Interviewer: The target is a DUF3168 domain-containing protein from Streptosporangiales.

Its sequence is: MPVAAARPHTDAVVSMGTSAGLLIGRGKPPEGAGWQGEPGASTFEAYVALFPMTGDVDADLGDPAHYFDYGCQFTCVAATQEGAEAVSDAIKATFVNAKLIIPGRASYRGQLQVDRPASRDDRTAPPLHYAVLQITWRTQPA

The starting minibinder is: RRPLTEEELRRIAREILASDRRRRAAQGGADMTVEERMETPMFKANMSGLFRENGITLEDAKEIVERYRQ

All structures and binding outcomes here are computed predictions, not measurements. The first variant makes the binder edits R23N and M42F. How does it fare?

Designer: It is predicted to bind worse. Helix 1 loses a positive charge, and helix 3 trades a flexible methionine for an aromatic ring. Neither the variant nor its parent, the best design so far, is placed reliably on the target, so contacts cannot explain the difference.

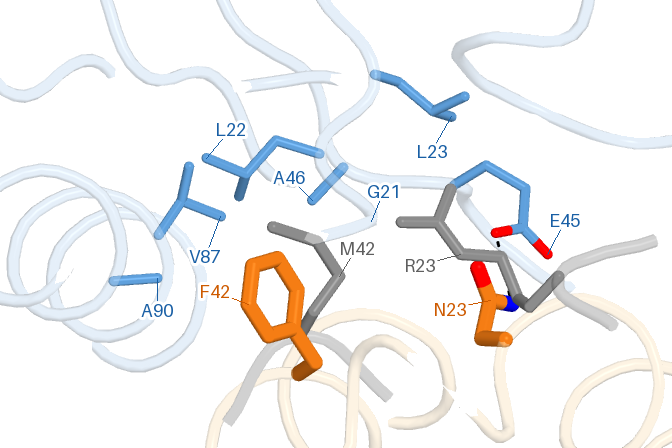
Binder edits R23N and M42F are shown with target Leu22, Leu23, Glu45 and Val87, with old side chains gray, new ones orange and target residues blue. Only one of the repeated predictions is pictured each time, with dashes for its possible hydrogen bonds; a bond that most other predictions lack is treated as absent in the text.

Interviewer: What about R22S with R23Y?

Designer: That pair is inferior by the score. Two adjacent arginines in helix 1 give way to a small polar serine and an aromatic tyrosine. The binding position stays uncertain, and I cannot separate the two effects.

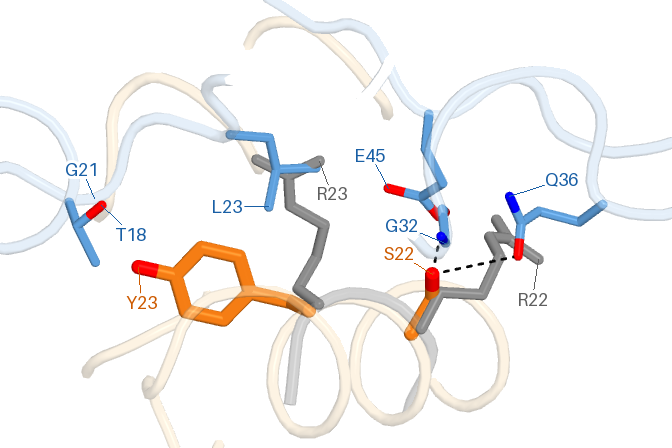
R22S and R23Y appear with target Leu23, Gln36 and Glu45, the old binder laid onto the new pose.

Interviewer: And M42W with N46R, both in helix 3?

Designer: Together they are expected to hurt. Both enlarge the side chain, and arginine adds a positive charge, but the extra bulk brings no well-defined interface.

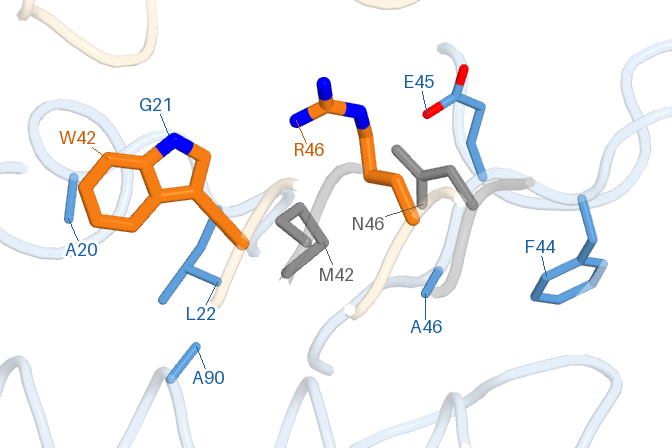
M42W and N46R are shown with target Leu22, Phe44, Glu45 and Ala46.

Interviewer: What does M42F do alone?

Designer: It is predicted to bind worse, and here the loss belongs to one edit. Both residues are hydrophobic, so methionine's shape or flexibility may suit binder position 42 better, though no trustworthy pose supports that guess.

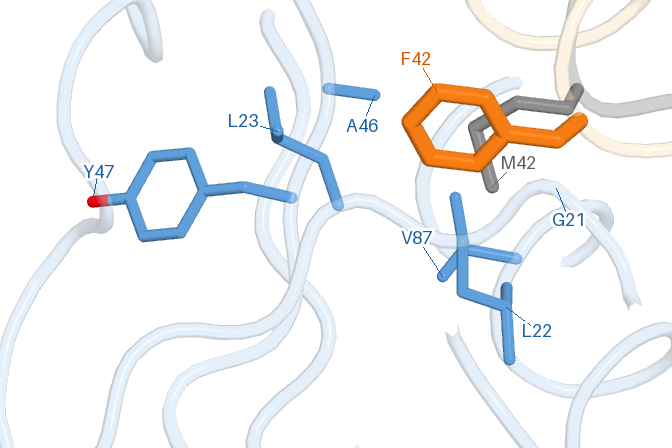
M42F is shown with target Leu22, Leu23, Ala46 and Val87.

Interviewer: How does R23Y do alongside S48L?

Designer: It is inferior to the parent by the score. Tyrosine in helix 1 and leucine in helix 3 make the binder more hydrophobic, yet it still finds no definite place on the target.

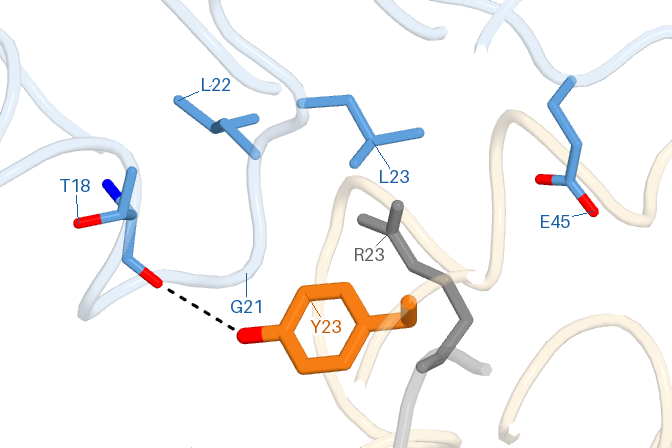
R23Y is shown with target Gly21, Leu22, Leu23 and Glu45.

Interviewer: And R23Y with M42F?

Designer: The combination is expected to hurt, and the docking remains unresolved. M42F is already unfavorable alone, and a second aromatic ring at binder position 23 does not rescue it.

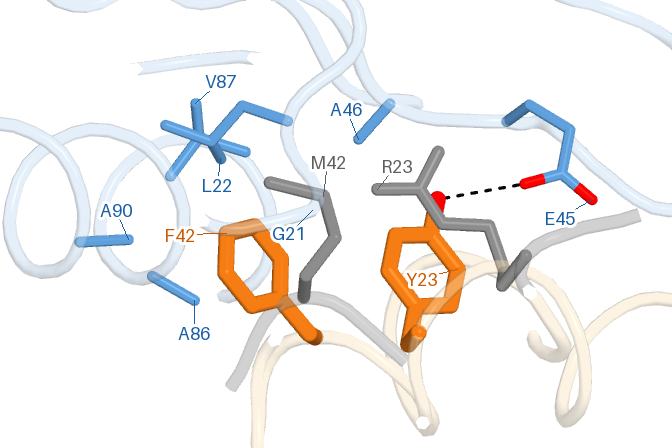
R23Y and M42F appear with target Leu22, Glu45, Ala86 and Val87.

Interviewer: What happens with M42R?

Designer: Predicted binding is worse. This puts a charge in place of a hydrophobic side chain, again without dependable contacts to interpret. Methionine outranks both phenylalanine and arginine at this helix 3 position.

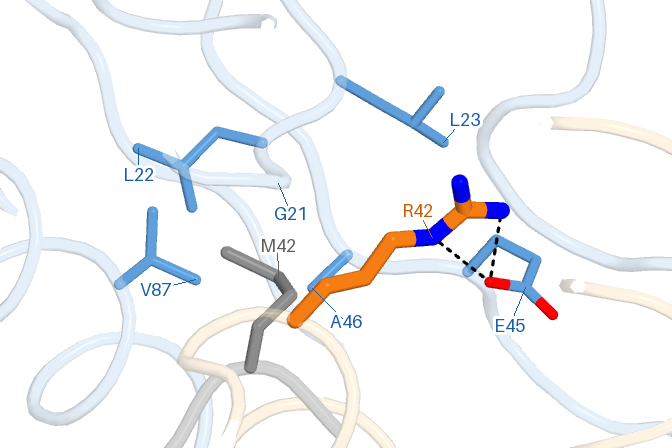
M42R is shown with target Leu22, Leu23, Glu45 and Val87.

Interviewer: And N46D, a turn along that helix?

Designer: It is about level by the score. Aspartate keeps roughly the size of asparagine while adding a negative charge, and neither version docks convincingly. The starting design remains the parent.

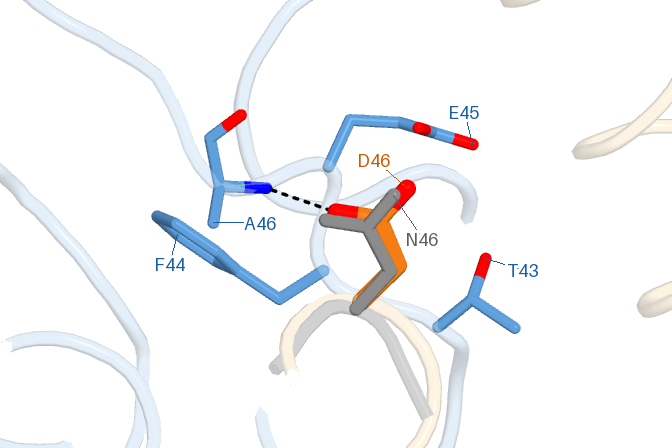
N46D is shown with target Thr43, Phe44, Glu45 and Ala46.

Interviewer: How about Q27A with N46S?

Designer: This variant is predicted to bind better, and it becomes the parent. There is now a credible pose, in which binder Ser46 rests against target Glu45 and hydrogen bonds to it and to the backbone of target Ala46. Binder Ala27, in a loop, makes no consistent target contact. It could act indirectly, so serine cannot take sole credit.

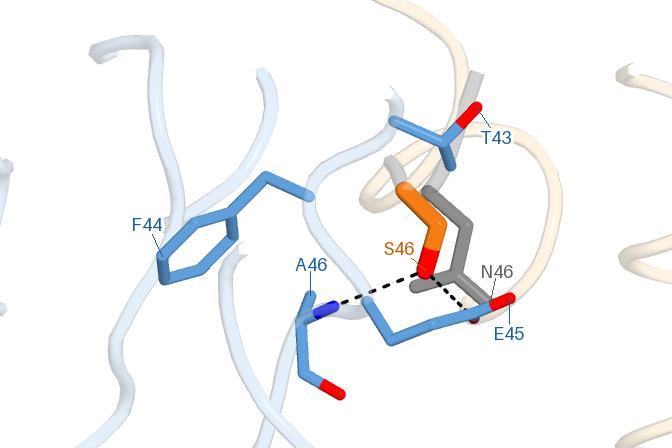
N46S appears with target Thr43, Phe44, Glu45 and Ala46.

Interviewer: What does E53Y do to that parent?

Designer: Predicted binding is essentially unchanged, and the edit is not kept. Neither glutamate nor tyrosine at this helix 3 position holds on to the target. Binder Arg23 loses its contact with target Leu23 and its hydrogen bond to the target's Ala46 backbone, without an evident cost.

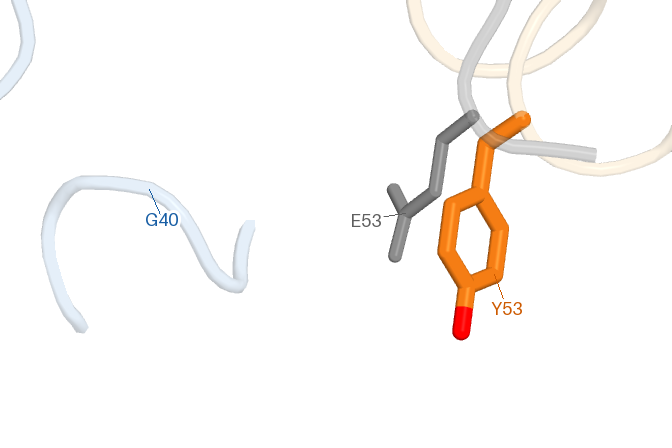
E53Y is shown with target Gly40.

Interviewer: What about R23H with S46N, which restores the original asparagine?

Designer: The pair is superior by the score, and both edits carry forward. Binder Arg23 lies against target Leu23, forms a salt bridge with Glu45 and hydrogen bonds to the Ala46 backbone. His23 keeps the Leu23 contact and instead hydrogen bonds to target Glu45 and the Gly21 backbone. Binder Asn46 retains the serine's contacts and adds both packing and a backbone-to-backbone hydrogen bond with target Phe44.

The binder also shifts. Its Leu50 and Glu53 now meet target Ser42 and Ala41, while its Arg22, Pro41 and Met42 lose packing against target Gln36, Ala90 and Leu22, respectively. Histidine and asparagine can each donate and accept hydrogen bonds, which may suit these target loops, but their contributions are not separated.

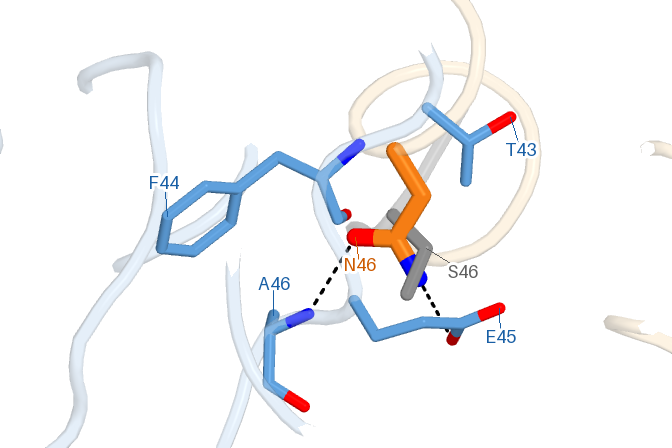
S46N is shown with target Thr43, Phe44, Glu45 and Ala46.

Interviewer: And M47H, at the next position in helix 3?

Designer: It is predicted to bind far better and joins the parent. Methionine only leans against target Thr43, whereas histidine keeps that packing and adds a hydrogen bond. Threonine has both a methyl and a hydroxyl group, so a polar ring plausibly complements it more fully. Binder Ala45 also gains contact with target Glu82. Because the edit comes alone, the gain is its own.

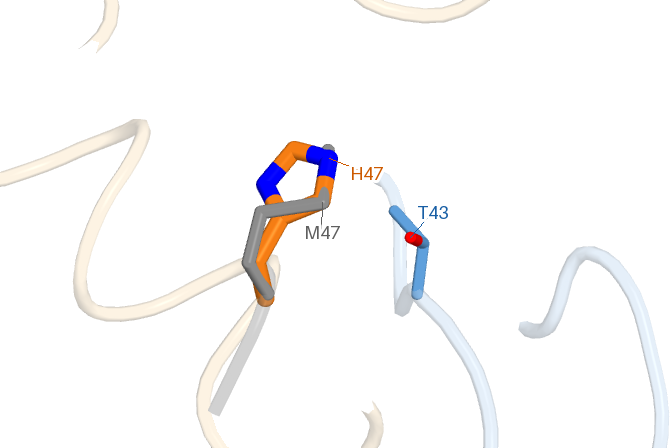
M47H is shown with target Thr43.

Interviewer: How does R22E with S48N fare?

Designer: It is far inferior by the score. In the parent, binder Arg22 lies along target Gln36 and Glu45, hydrogen bonding to the first and forming a salt bridge with the second. Binder Ser48 only grazes target Thr80. The variant has no reliable placement at all. Repulsion between the new glutamate and target Glu45 is a likely cause, although S48N may contribute.

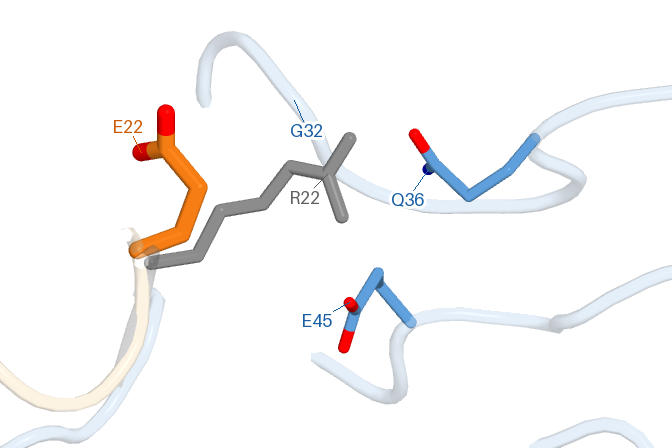
R22E appears with target Gly32, Gln36 and Glu45, the variant laid onto the earlier design's pose.

Interviewer: What about A25N with H47T?

Designer: These edits are expected to hurt badly. Binder Ala25, in a loop, just brushes target Ser19, and asparagine there makes no lasting contact. Binder Thr47 hardly reaches target Thr43, so being polar seems insufficient without histidine's length. Binder Glu15 also loses its hydrogen bonds to that threonine. The binder's Ala45 moves from target Glu82 to Gly83, and its Leu50 picks up target Thr43, evidently without making up the loss.

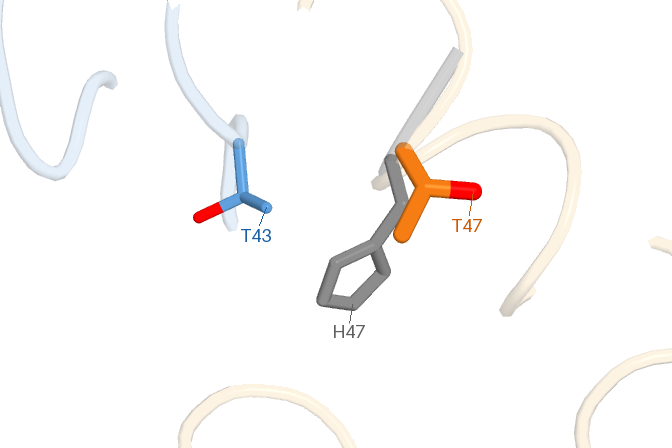
H47T is shown with target Thr43.

Interviewer: And H23Y with G49A?

Designer: That variant is predicted to bind worse. Binder Tyr23 only skims target Glu45, giving up histidine's hydrogen bonds and its packing against target Leu23. In helix 3, binder Gly49 lightly touches target Gly40, Ala41 and Ser42, while alanine sits against target Trp35 and Gly40. My inference is that the larger ring fits poorly and outweighs whatever the added methyl offers.

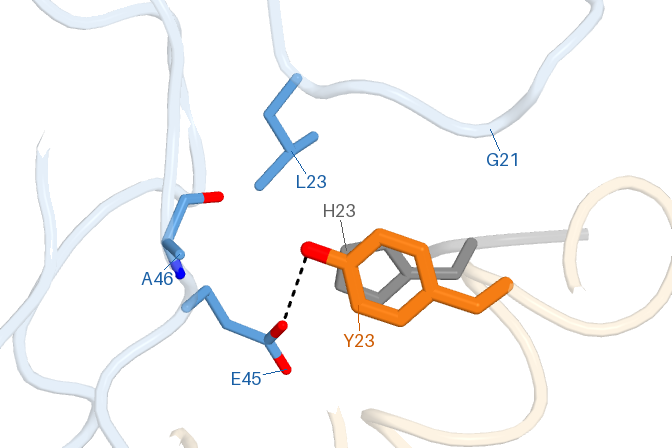
H23Y is shown with target Gly21, Leu23, Glu45 and Ala46.

Interviewer: What does S19H do in helix 1?

Designer: On its own, it makes predicted binding far worse. Binder Ser19 hydrogen bonds to target Glu45, whereas histidine makes only glancing contact with target Thr43 and Glu45. Its neighbors suffer too: binder Arg22 loses its hydrogen bond to target Gln36 and its packing against Glu45, and binder His23 comes off target Leu23. The site probably has room only for a small side chain.

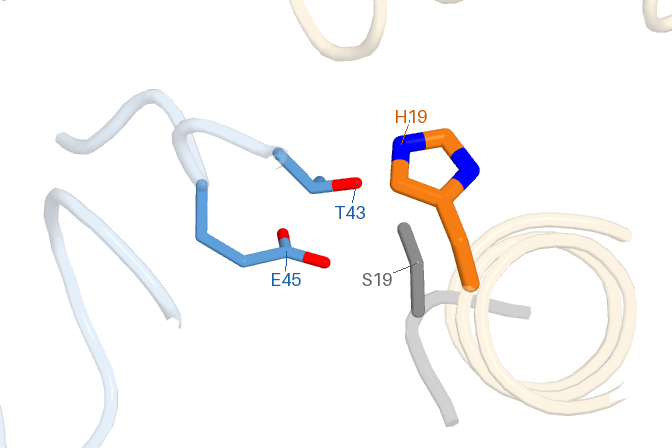
S19H appears with target Thr43 and Glu45.

Interviewer: How about H47F with L50V?

Designer: The pair is inferior by a large margin in the score. Binder position 47 loses its hold on target Thr43, and position 50 its hold on target Ser42. Phenylalanine lacks histidine's hydrogen-bonding nitrogens, and valine is shorter than leucine, so either could be responsible. The pose shifts, bringing binder Pro41 onto target Ala90 and moving binder Met42 from target Ala86 to Leu22 and Ala46. Binder Glu15 loses its bond to the target's Thr43 backbone, and binder Arg22 its packing against target Glu45.

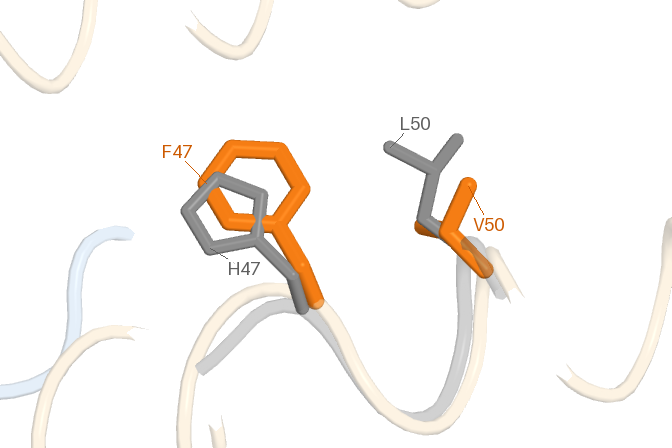
H47F and L50V are shown with the old binder laid onto the new pose and no target residue close enough to draw.

Interviewer: And E15Q with E53L?

Designer: They are expected to hurt a great deal, and the contacts do not explain why. Binder Gln15, in helix 1, keeps the hydrogen bonds to target Thr43 and its backbone, and binder Leu53 still meets target Ala41. Each edit removes a negative charge, which might matter, but that is conjecture.

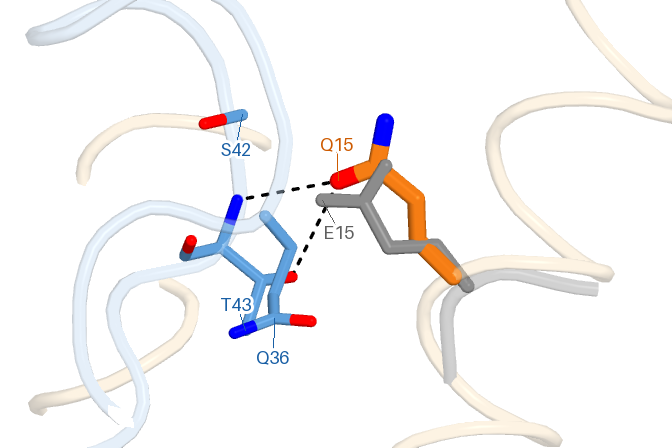
E15Q is shown with target Gln36, Ser42 and Thr43.

Interviewer: What happens with E15K and L50H?

Designer: This variant is predicted to bind much worse, and its position on the target becomes uncertain. Lysine reverses the charge of binder Glu15 and cannot accept hydrogen bonds from target Thr43 as a carboxylate can. Histidine replaces the leucine that nestles against target Ser42. Either change could unsettle the interface.

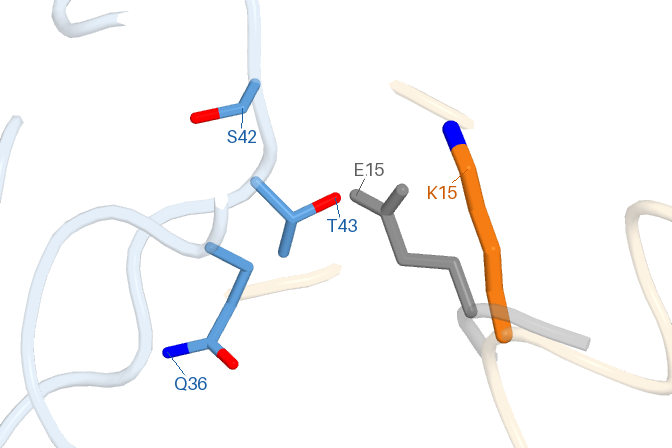
E15K appears with target Gln36, Ser42 and Thr43.

Interviewer: Which design is best overall?

Designer: The parent carrying R23H, Q27A and M47H, with position 46 back at its original asparagine. It is predicted to bind far better than the start, with a confidently modelled interface.

Its sequence is: RRPLTEEELRRIAREILASDRRHRAAAGGADMTVEERMETPMFKANHSGLFRENGITLEDAKEIVERYRQ

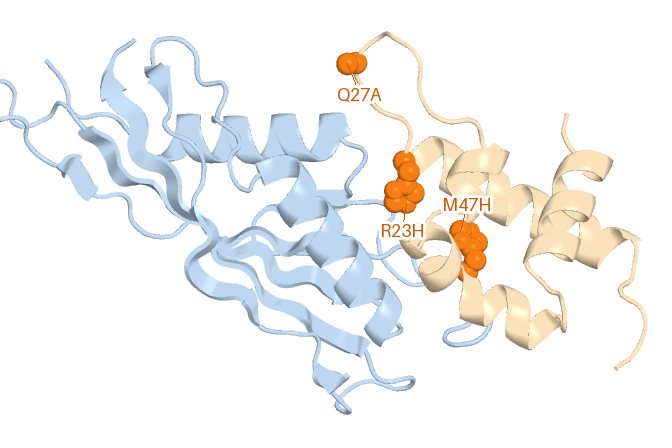
The whole final complex has the target in pale blue and the binder in pale orange, with side chains that differ from the start as orange spheres.

Interviewer: What does this target want from a binder?

Designer: The predictions favor closely fitted polar side chains around the target loop from Ala41 to Ala46. Target Glu45 is surrounded by the binder's small Ser19, positive Arg22 and hydrogen-bonding His23 and Asn46, the last two also bonding to target backbone. Target Thr43 is held by binder Glu15 and His47, and that histidine, which both packs and hydrogen bonds, is the clearest single gain. Nonpolar binder residues complete the interface: Met42 against target Ala86 and Val87, Ala45 against target Glu82, and Leu50 against target Ser42. Binder Glu53 adds contact with target Ala41.

The predictions argue against bulk at binder position 19 and, in the starting design, against phenylalanine or arginine at 42. With less certainty, since the edits come in pairs, they also disfavor reversing the charge at 15 or 22, neutralizing both 15 and 53, putting tyrosine at 23, and replacing His47 or Leu50 with side chains that lack their reach or chemistry.